# Designing a nanobody against a Fusarium Impact N-terminal domain-containing protein

Target, the Impact N-terminal domain-containing protein from Fusarium: MSAKRAVQSVLSKPSQPPSWTASKRITEFVAHVAPVTSPSQASSYVESLLESDKRIRNATHNITAWRVRAEGIEHQQFNDDGESGAGSRLLQLMQSMELWDSMVVVTRWYGGAPLGSKRFRLITAVASDAFARAGMVGDKKEEKAKGKKKK

Starting nanobody, numbered sequentially along the chain: QVQLVESGGGLVQAGGSLRLSCAVSGRTSRRYDMGWFRQAPGKEREFVATISYGGDRTLYADSVKGRFTISRDTAKNMVFLQMNSLKIEDTALYYCAVALFQTVGGNVYPSDYNYWGQGTQVTVSS

In silico complex, binder last:
């Protein structure tokens, strides 16, 4: 029986509610960010968010990314949820901000008109706004004079 | 909540071909990637191939590159592994798996996968 051991525990509801911080909504995009200590917690937080809000659950895309570092082990994962390239761009944003032990979910509802490449700027913008509102800062911001550029 | 059932395994002569199928049932909250792994007796489970949700990104283990092809039918929730030019070394229990998340560097480790099938045996004879 190749196991569902770790997967089953990841899919259970969290023992405590996630500490979500939300961005300002920009058009058809919103981001939610939270601190997380493990990939299993991050995964369960996504399930909790989707279960708690029908509008988010029914969105066209719920793009996720997280960077978790514990005892020198780095976990960097994402899910595009059908928006190809978006998850890796969220990871790149988090890398440029040197954010660890945190996650982001960017929710998108199609608004009718195609956005083309502009959608990636909006995805990044709502994620950045949510991280700022949550007071999430990387090590370099604590040293001030941080001039990071997106890659 | 998600169940995977592999099929298509069996006994085949070296140089032959087999096509493995994996049916995914149950509910997921998100789109997912799929992979194939294999395990020979006395060895650790080994990455074979992975395919993204949209089918646009694939990755293969060097030992099968050029001989195996992963594909999927997302509408039917199926994933396939076409195995050509089979060698005795390909004898193993083959598992399909679902990854709810993508990992930097690709989903090449068993720990990258959240749901697993029970496996289908492929035996290559001379």
């Amino acid at each position: 029986m190749s196991a569902k051991r770790a997967v089953q525990s990841v899919l259970s509801k969290p023992s405590q509610p996630p500490s979500w911080t939300a961005s300002k909504r920009i058009t058809e995009f919103v981001a939610h960010v939270a601190p997380v200590t493990s990939p299993s917690q991050a995964s369960s937080y996504v399930e909790s968010l989707l279960e708690s809000d029908k509008r988010i659950r029914n969105a066209t895309h719920n793009i996720t990314a997280w960077r978790v570092r514990a005892e020198g082990i780095e976990h960097q994962q994402f899910n595009d949820d059908g928006e190809s390239g978006a998850g890796s761009r969220l990871l790149q944003l988090m890398q440029s901000m040197e954010l660890w032990d945190s996650m982001v979910v960017v929710t998108r509802w199609y608004g009718g008109a195609p956005l083309g490449s502009k959608r990636f700027r909006l995805i990044t913008a709502v994620a950045s706004d949510a991280f700022a509102r949550a007071g999430m800062v990387g090590d370099k911001k604590e040293e001030k004079a941080k001039g990071k550029k997106k890659k | 909540q998600v169940q995977l059932v592999e099929s298509g395994g069996g006994l085949v002569q070296a140089g032959g071909s087999l096509r493995l199928s994996c049916a995914v049932s149950g509910r997921t909250s998100r789109r997912y990637d799929m992979g194939w792994f294999r395990q020979a007796p006395g060895k650790e489970r080994e990455f074979v191939a992975t395919i993204s949700y949209g089918g646009d990104r694939t990755l293969y283990a060097d030992s099968v590159k050029g001989r195996f092809t992963i594909s999927r039918d997302t509408a039917k929730n199926m994933v396939f592994l076409q195995m050509n030019s089979l060698k005795i070394e390909d004898t193993a229990l083959y598992y399909c798996a679902v990854a709810l998340f993508q990992t930097v560097g690709g989903n090449v480790y068993p720990s990258d996968y959240n749901y697993w099938g029970q496996g289908t045996q492929v035996t290559v004879s001379s």

All structures and binding effects described here were predicted by computer rather than measured.

## F101L + Y115D

Predicted affinity after F101L + Y115D stood far below that of the starting design. The binder's Phe101, in CDR3, had rested against the target's helix residue Ser43 and strand residues Trp66, Gln77, Phe78 and Asn79. Tyr115, also in CDR3, had made no lasting contact. The variant could not be placed reliably on the target. Losing the aromatic ring was the likelier cause, but the pair alone could not establish that.

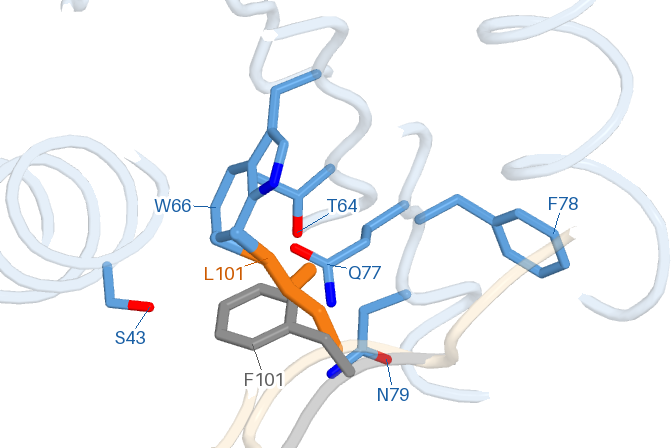
F101L near target Ser43, Trp66 and Phe78, with the old side chain gray, the new one orange and target residues blue. Throughout, dashed lines are the polar contacts of just the one model drawn; the description keeps to bonds found in a majority of the models.

## R31S

R31S left the binder's modelled hold on the target looser. In CDR1, Arg31 had formed a salt bridge with target Asp81, lain against Asp81 and Gly82, and hydrogen-bonded to the backbones of Thr60 and Asp81. Its own backbone had bonded to Asn79 and Asp81. No dependable complex emerged with serine, which presumably lacked the reach and charge to sustain this network.

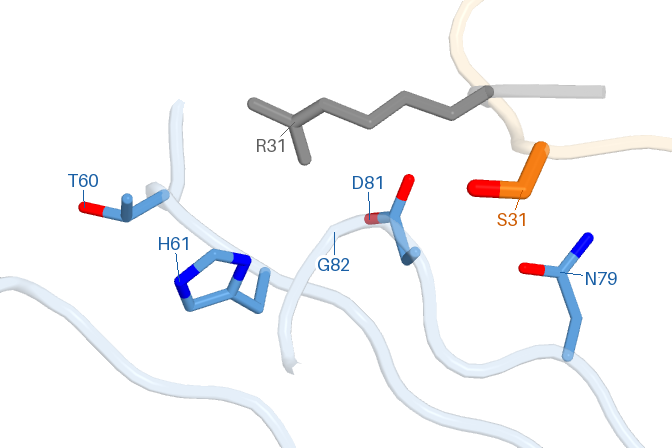
R31S beside target Thr60, Asn79, Asp81 and Gly82.

## R31K

Following R31K, predicted affinity decreased sharply relative to the starting design, and the binding position was uncertain. Lysine kept the positive charge but lacked arginine's flat guanidinium group, which can donate hydrogen bonds in several directions. Charge alone therefore seemed insufficient beside target Thr60 and Asp81. The contacts did not explain why lysine fared even worse than serine.

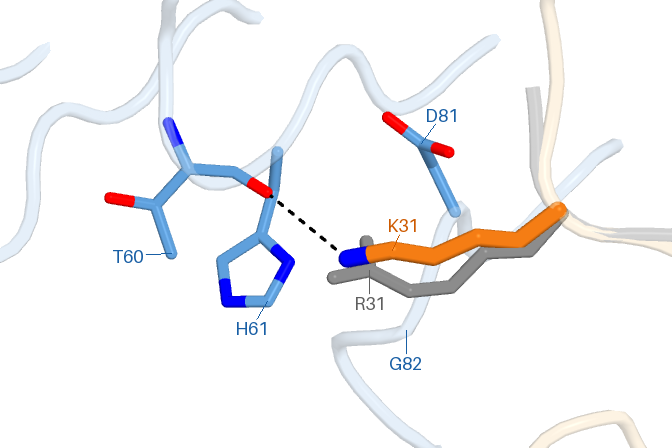
R31K beside target Thr60, His61, Asp81 and Gly82.

## D56T + Q102M

With D56T + Q102M, the computed interaction was severely undermined. The binder's Asp56, in CDR2, had only grazed target Ser84. Gln102, in CDR3, had lain against target Phe78 and shared a backbone-to-backbone hydrogen bond with it. The variant had no reliable placement. Position 102 was the stronger suspect, given its closer involvement, although the two changes were not separated.

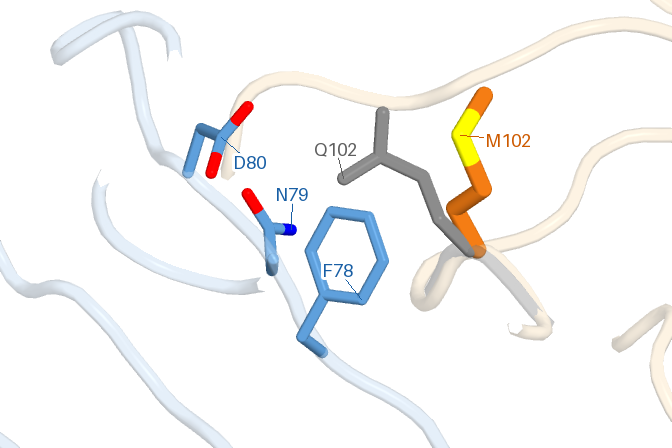
Q102M near target Phe78, Asn79 and Asp80.

## Q102S

The prediction for Q102S was a decline from the starting design, without a trustworthy bound structure. Serine could in principle have kept the backbone bond to target Phe78, so the loss suggested that the side chain mattered too. Glutamine offers both length for packing and a polar tip, whereas serine is short and methionine lacks the amide.

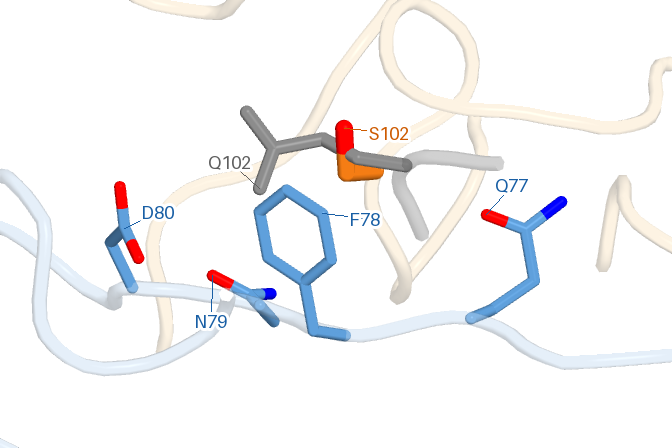
Q102S near target Gln77, Phe78, Asn79 and Asp80.

## R30E + F101R

In short, R30E + F101R was predicted to be much worse. The binder's Arg30, in CDR1, had leaned on target Val46 and formed a salt bridge with Glu47 of the same helix. No convincing arrangement was found for the variant. Glutamate may have been repelled by Glu47, while arginine at 101 brought a charge to a partly aromatic surface. Either could have caused the loss.

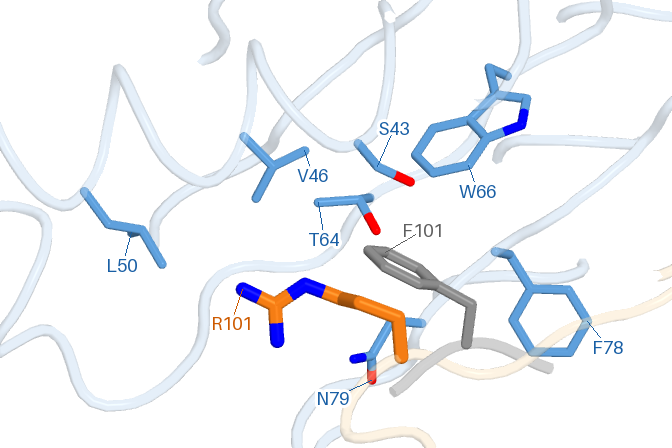
F101R among target Ser43, Val46, Trp66 and Phe78.

## S29E

Predicted affinity after S29E fell below that of the starting design. The binder's Ser29, in CDR1, had hydrogen-bonded to target Glu47. Glutamate replaced a small hydrogen-bond donor with a longer, negatively charged group. Repulsion from Glu47 was a plausible explanation, though the modelled complex was too uncertain to confirm it.

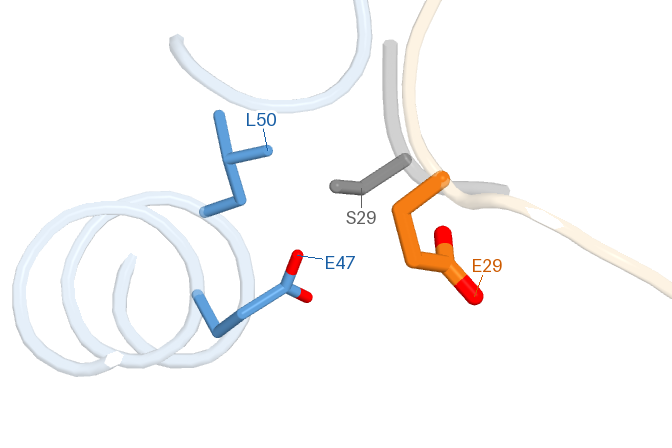
S29E beside target Glu47 and Leu50.

## F101L

F101L alone left the modelled hold far looser, again with no settled placement. The change at 101 was thus sufficient for a large loss without Y115D. Leucine is hydrophobic, but probably could not match a broad ring against target Trp66, Phe78 and their neighbours. The starting sequence remained the best design so far.

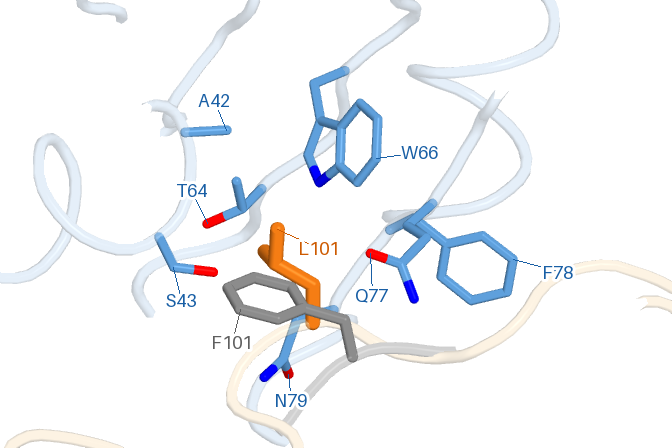
F101L among target Ala42, Ser43, Trp66 and Phe78.

## S29G + D56T

Following S29G + D56T, predicted affinity increased over the starting design. The binder shifted on the target. Gly29 gave up serine's hydrogen bond to target Glu47 and only brushed Leu50, while Thr56 lost the faint contact with Ser84. These contacts did not explain the gain. Glycine's flexibility may have let CDR1 settle differently, but neither change could be credited alone. Both were carried forward in the new best design.

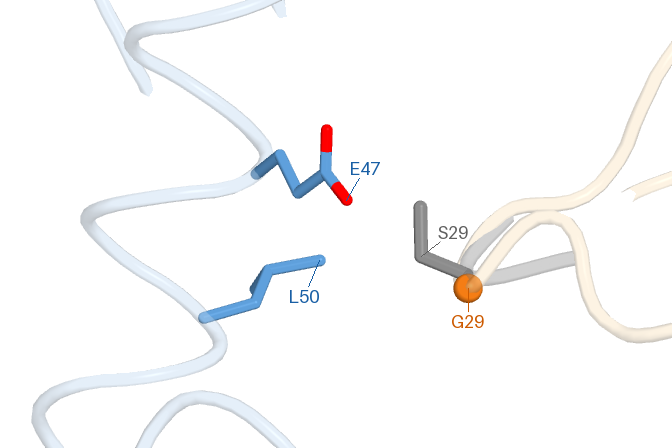
S29G beside target Glu47 and Leu50.

## R30K + D112G

With R30K + D112G, the computed interaction was undermined relative to the best design so far. The binder's Arg30 had rested on target Val46. In the repositioned complex, Lys30 lay against Asn79 instead, and the binder's Phe101 picked up Val46. CDR3 position 112 scarcely met target Gln77 as either aspartate or glycine. Lysine may have fitted the helix less well, or glycine may have loosened CDR3. Neither change was kept.

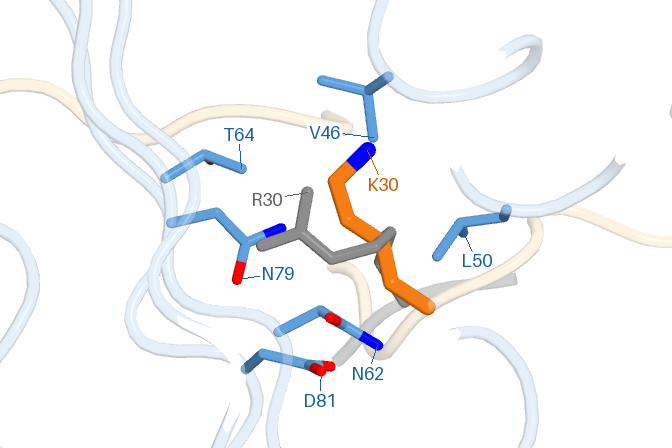
R30K among target Val46, Leu50, Asn62 and Asn79.

## R57H + F101V

The prediction for R57H + F101V was a steep decline from the best design so far. The binder's Arg57, in CDR2, had only skimmed target Asp80 and Ser84, whereas Phe101 had been seated against Ser43, Thr64, Trp66, Gln77 and Phe78. The variant could not be positioned with confidence. Valine probably left this surface poorly covered, as leucine seemed to, although R57H may have contributed.

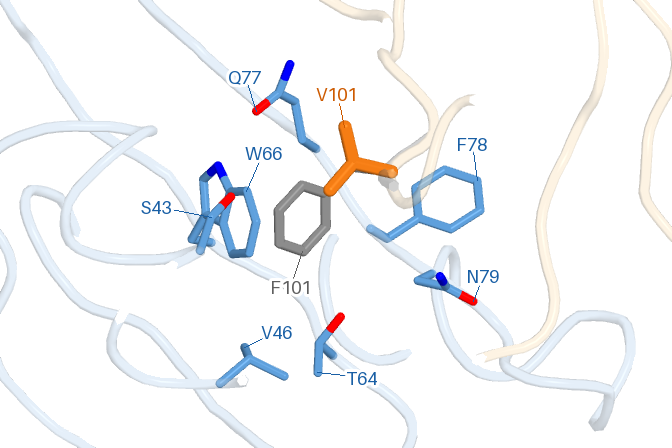
F101V among target Ser43, Thr64, Trp66 and Phe78.

## F101W

In a word, the predicted result of F101W was better. The binder adjusted its position, and Trp101 kept the contacts with target Thr64, Trp66, Gln77 and Phe78 while also reaching Ala42, Val46 and Asn79. Packing against Ser43 gave way to a hydrogen bond, and the binder's Gln102 gained contact with target Asp80.

The larger indole ring appeared to span the space between helix and strands more fully, with an NH group suited to bonding with serine. This fitted the poor showing of the non-aromatic replacements. F101W joined S29G + D56T in the best design so far.

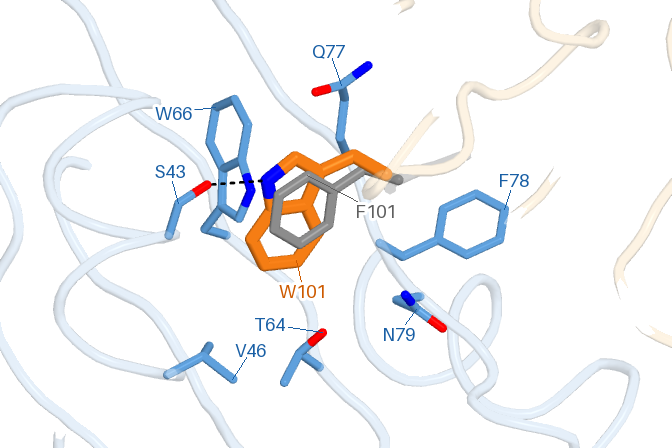
F101W among target Ser43, Val46, Thr64, Trp66 and Phe78.

## T56D

Predicted affinity after T56D stood about level with that of the best design so far. The binder's Thr56 had no persistent partner, and restoring aspartate brought back only a glancing contact with target Ser84. This peripheral position seemed indifferent to the choice between them, and threonine was retained.

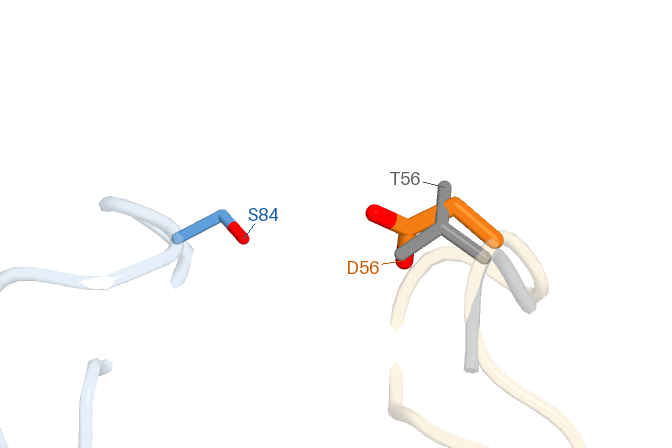
T56D near target Ser84.

## T28V + R31S

T28V + R31S left the modelled hold looser than in the best design so far. CDR1 position 28 had no stable contact before or after. Ser31 still touched target Asp81 and hydrogen-bonded to it and to Asn79, but arginine's salt bridge, its bonds to the target backbone and its contact with Gly82 were gone.

As the binder moved, its Arg27 formed a salt bridge with target Glu51, and its Arg30 reached target Leu50 and the backbone of target Arg57. Meanwhile, Trp101 lost target Val46 and Gln102 lost Asp80. The new contacts apparently did not compensate, consistent with the earlier result for R31S alone, and the pair was dropped.

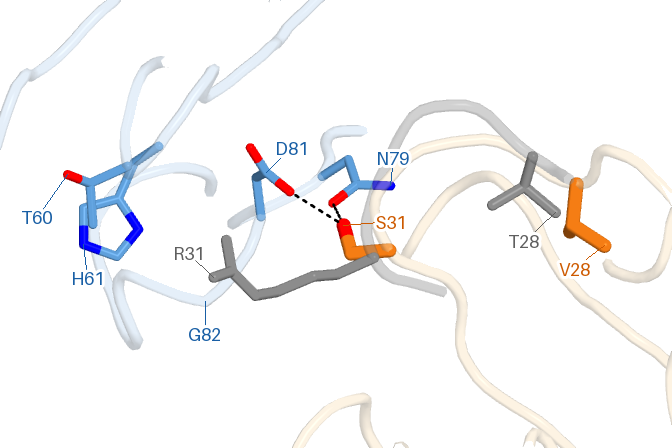
T28V + R31S, shown with target Thr60, Asn79, Asp81 and Gly82.

## R27K

Following R27K, predicted affinity was essentially maintained relative to the best design so far. The binder moved somewhat, but neither residue at this CDR1 position engaged the target consistently. The same exchange that was so costly at position 31 was tolerated here, probably because no interface network depended on it. Arg27 stayed.

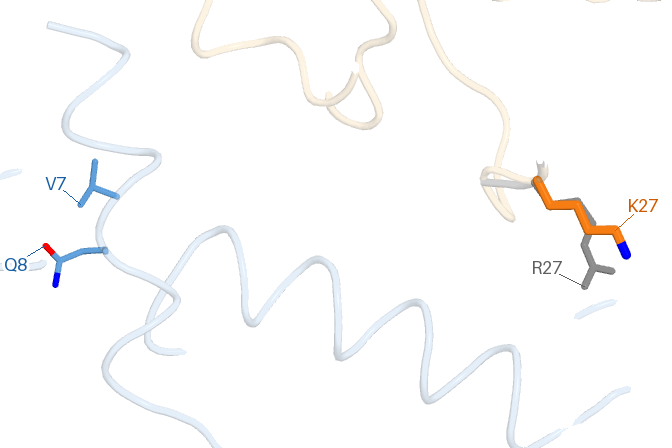
R27K with target Val7 and Gln8.

## G29S

With G29S, the computed interaction was reinforced over the best design so far, and the change was kept. Gly29 had made only marginal contact with target Leu50, whereas serine restored the hydrogen bond to Glu47. The binder's Arg30 also gained contacts with target Asn62, Asn79 and Asp81, suggesting that serine helped seat CDR1. Since glycine had been part of an improvement before Trp101 arrived, the preference here may have depended on the rest of the interface.

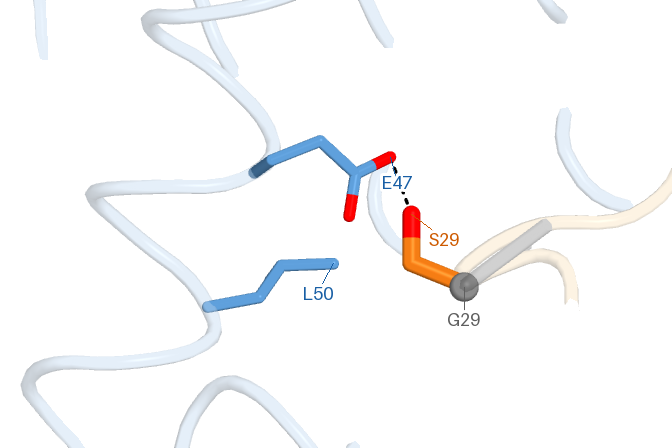
G29S beside target Glu47 and Leu50.

## The resulting design

The best design overall differed from the start by D56T + F101W. Its predicted binding was far better than the starting design's, and its interface was modelled with moderate confidence.

Its sequence: QVQLVESGGGLVQAGGSLRLSCAVSGRTSRRYDMGWFRQAPGKEREFVATISYGGTRTLYADSVKGRFTISRDTAKNMVFLQMNSLKIEDTALYYCAVALWQTVGGNVYPSDYNYWGQGTQVTVSS

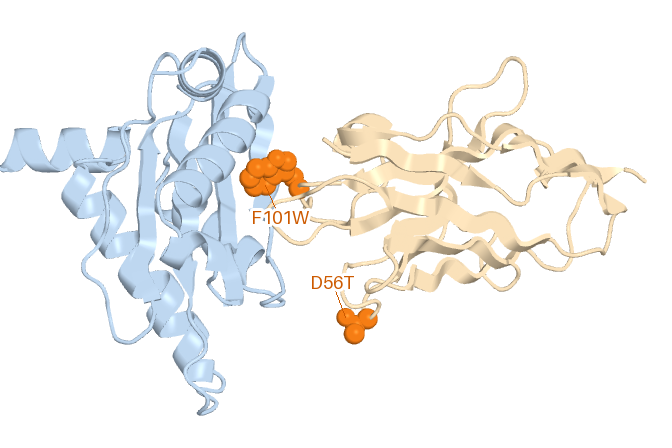
The whole final complex, with the target pale blue, the binder pale orange and the side chains changed by D56T + F101W as orange spheres.

## What the predictions favored for this target

In CDR3, the predictions favored a large aromatic side chain at binder position 101. Tryptophan did best, lying against target Ala42, Thr64, Trp66 and the Gln77 to Asn79 strand while bonding to Ser43. Glutamine was preferred at 102, where it contacted target Phe78 and bonded to the backbone of Asp80. The backbone of binder Leu100 bonded to target Asn79, and Thr103 bonded to Gln77, although neither was varied.

In CDR1, position 31 called for arginine, whose reach and bonding geometry suited target Asp81 and the backbone of Thr60. Arginine also looked preferable at 30, where it finally lay against target Val46, Asn62, Asn79 and Asp81 and bonded to Thr64, but it was only replaced in paired changes. With Trp101 present, position 29 favored serine, a small donor facing target Glu47.

The predictions argued against smaller aliphatic or charged residues at 101, serine or lysine at 31, serine and possibly methionine at 102, and acidic side chains near target Glu47. The exchanges tried individually at binder positions 27 and 56 made little predicted difference.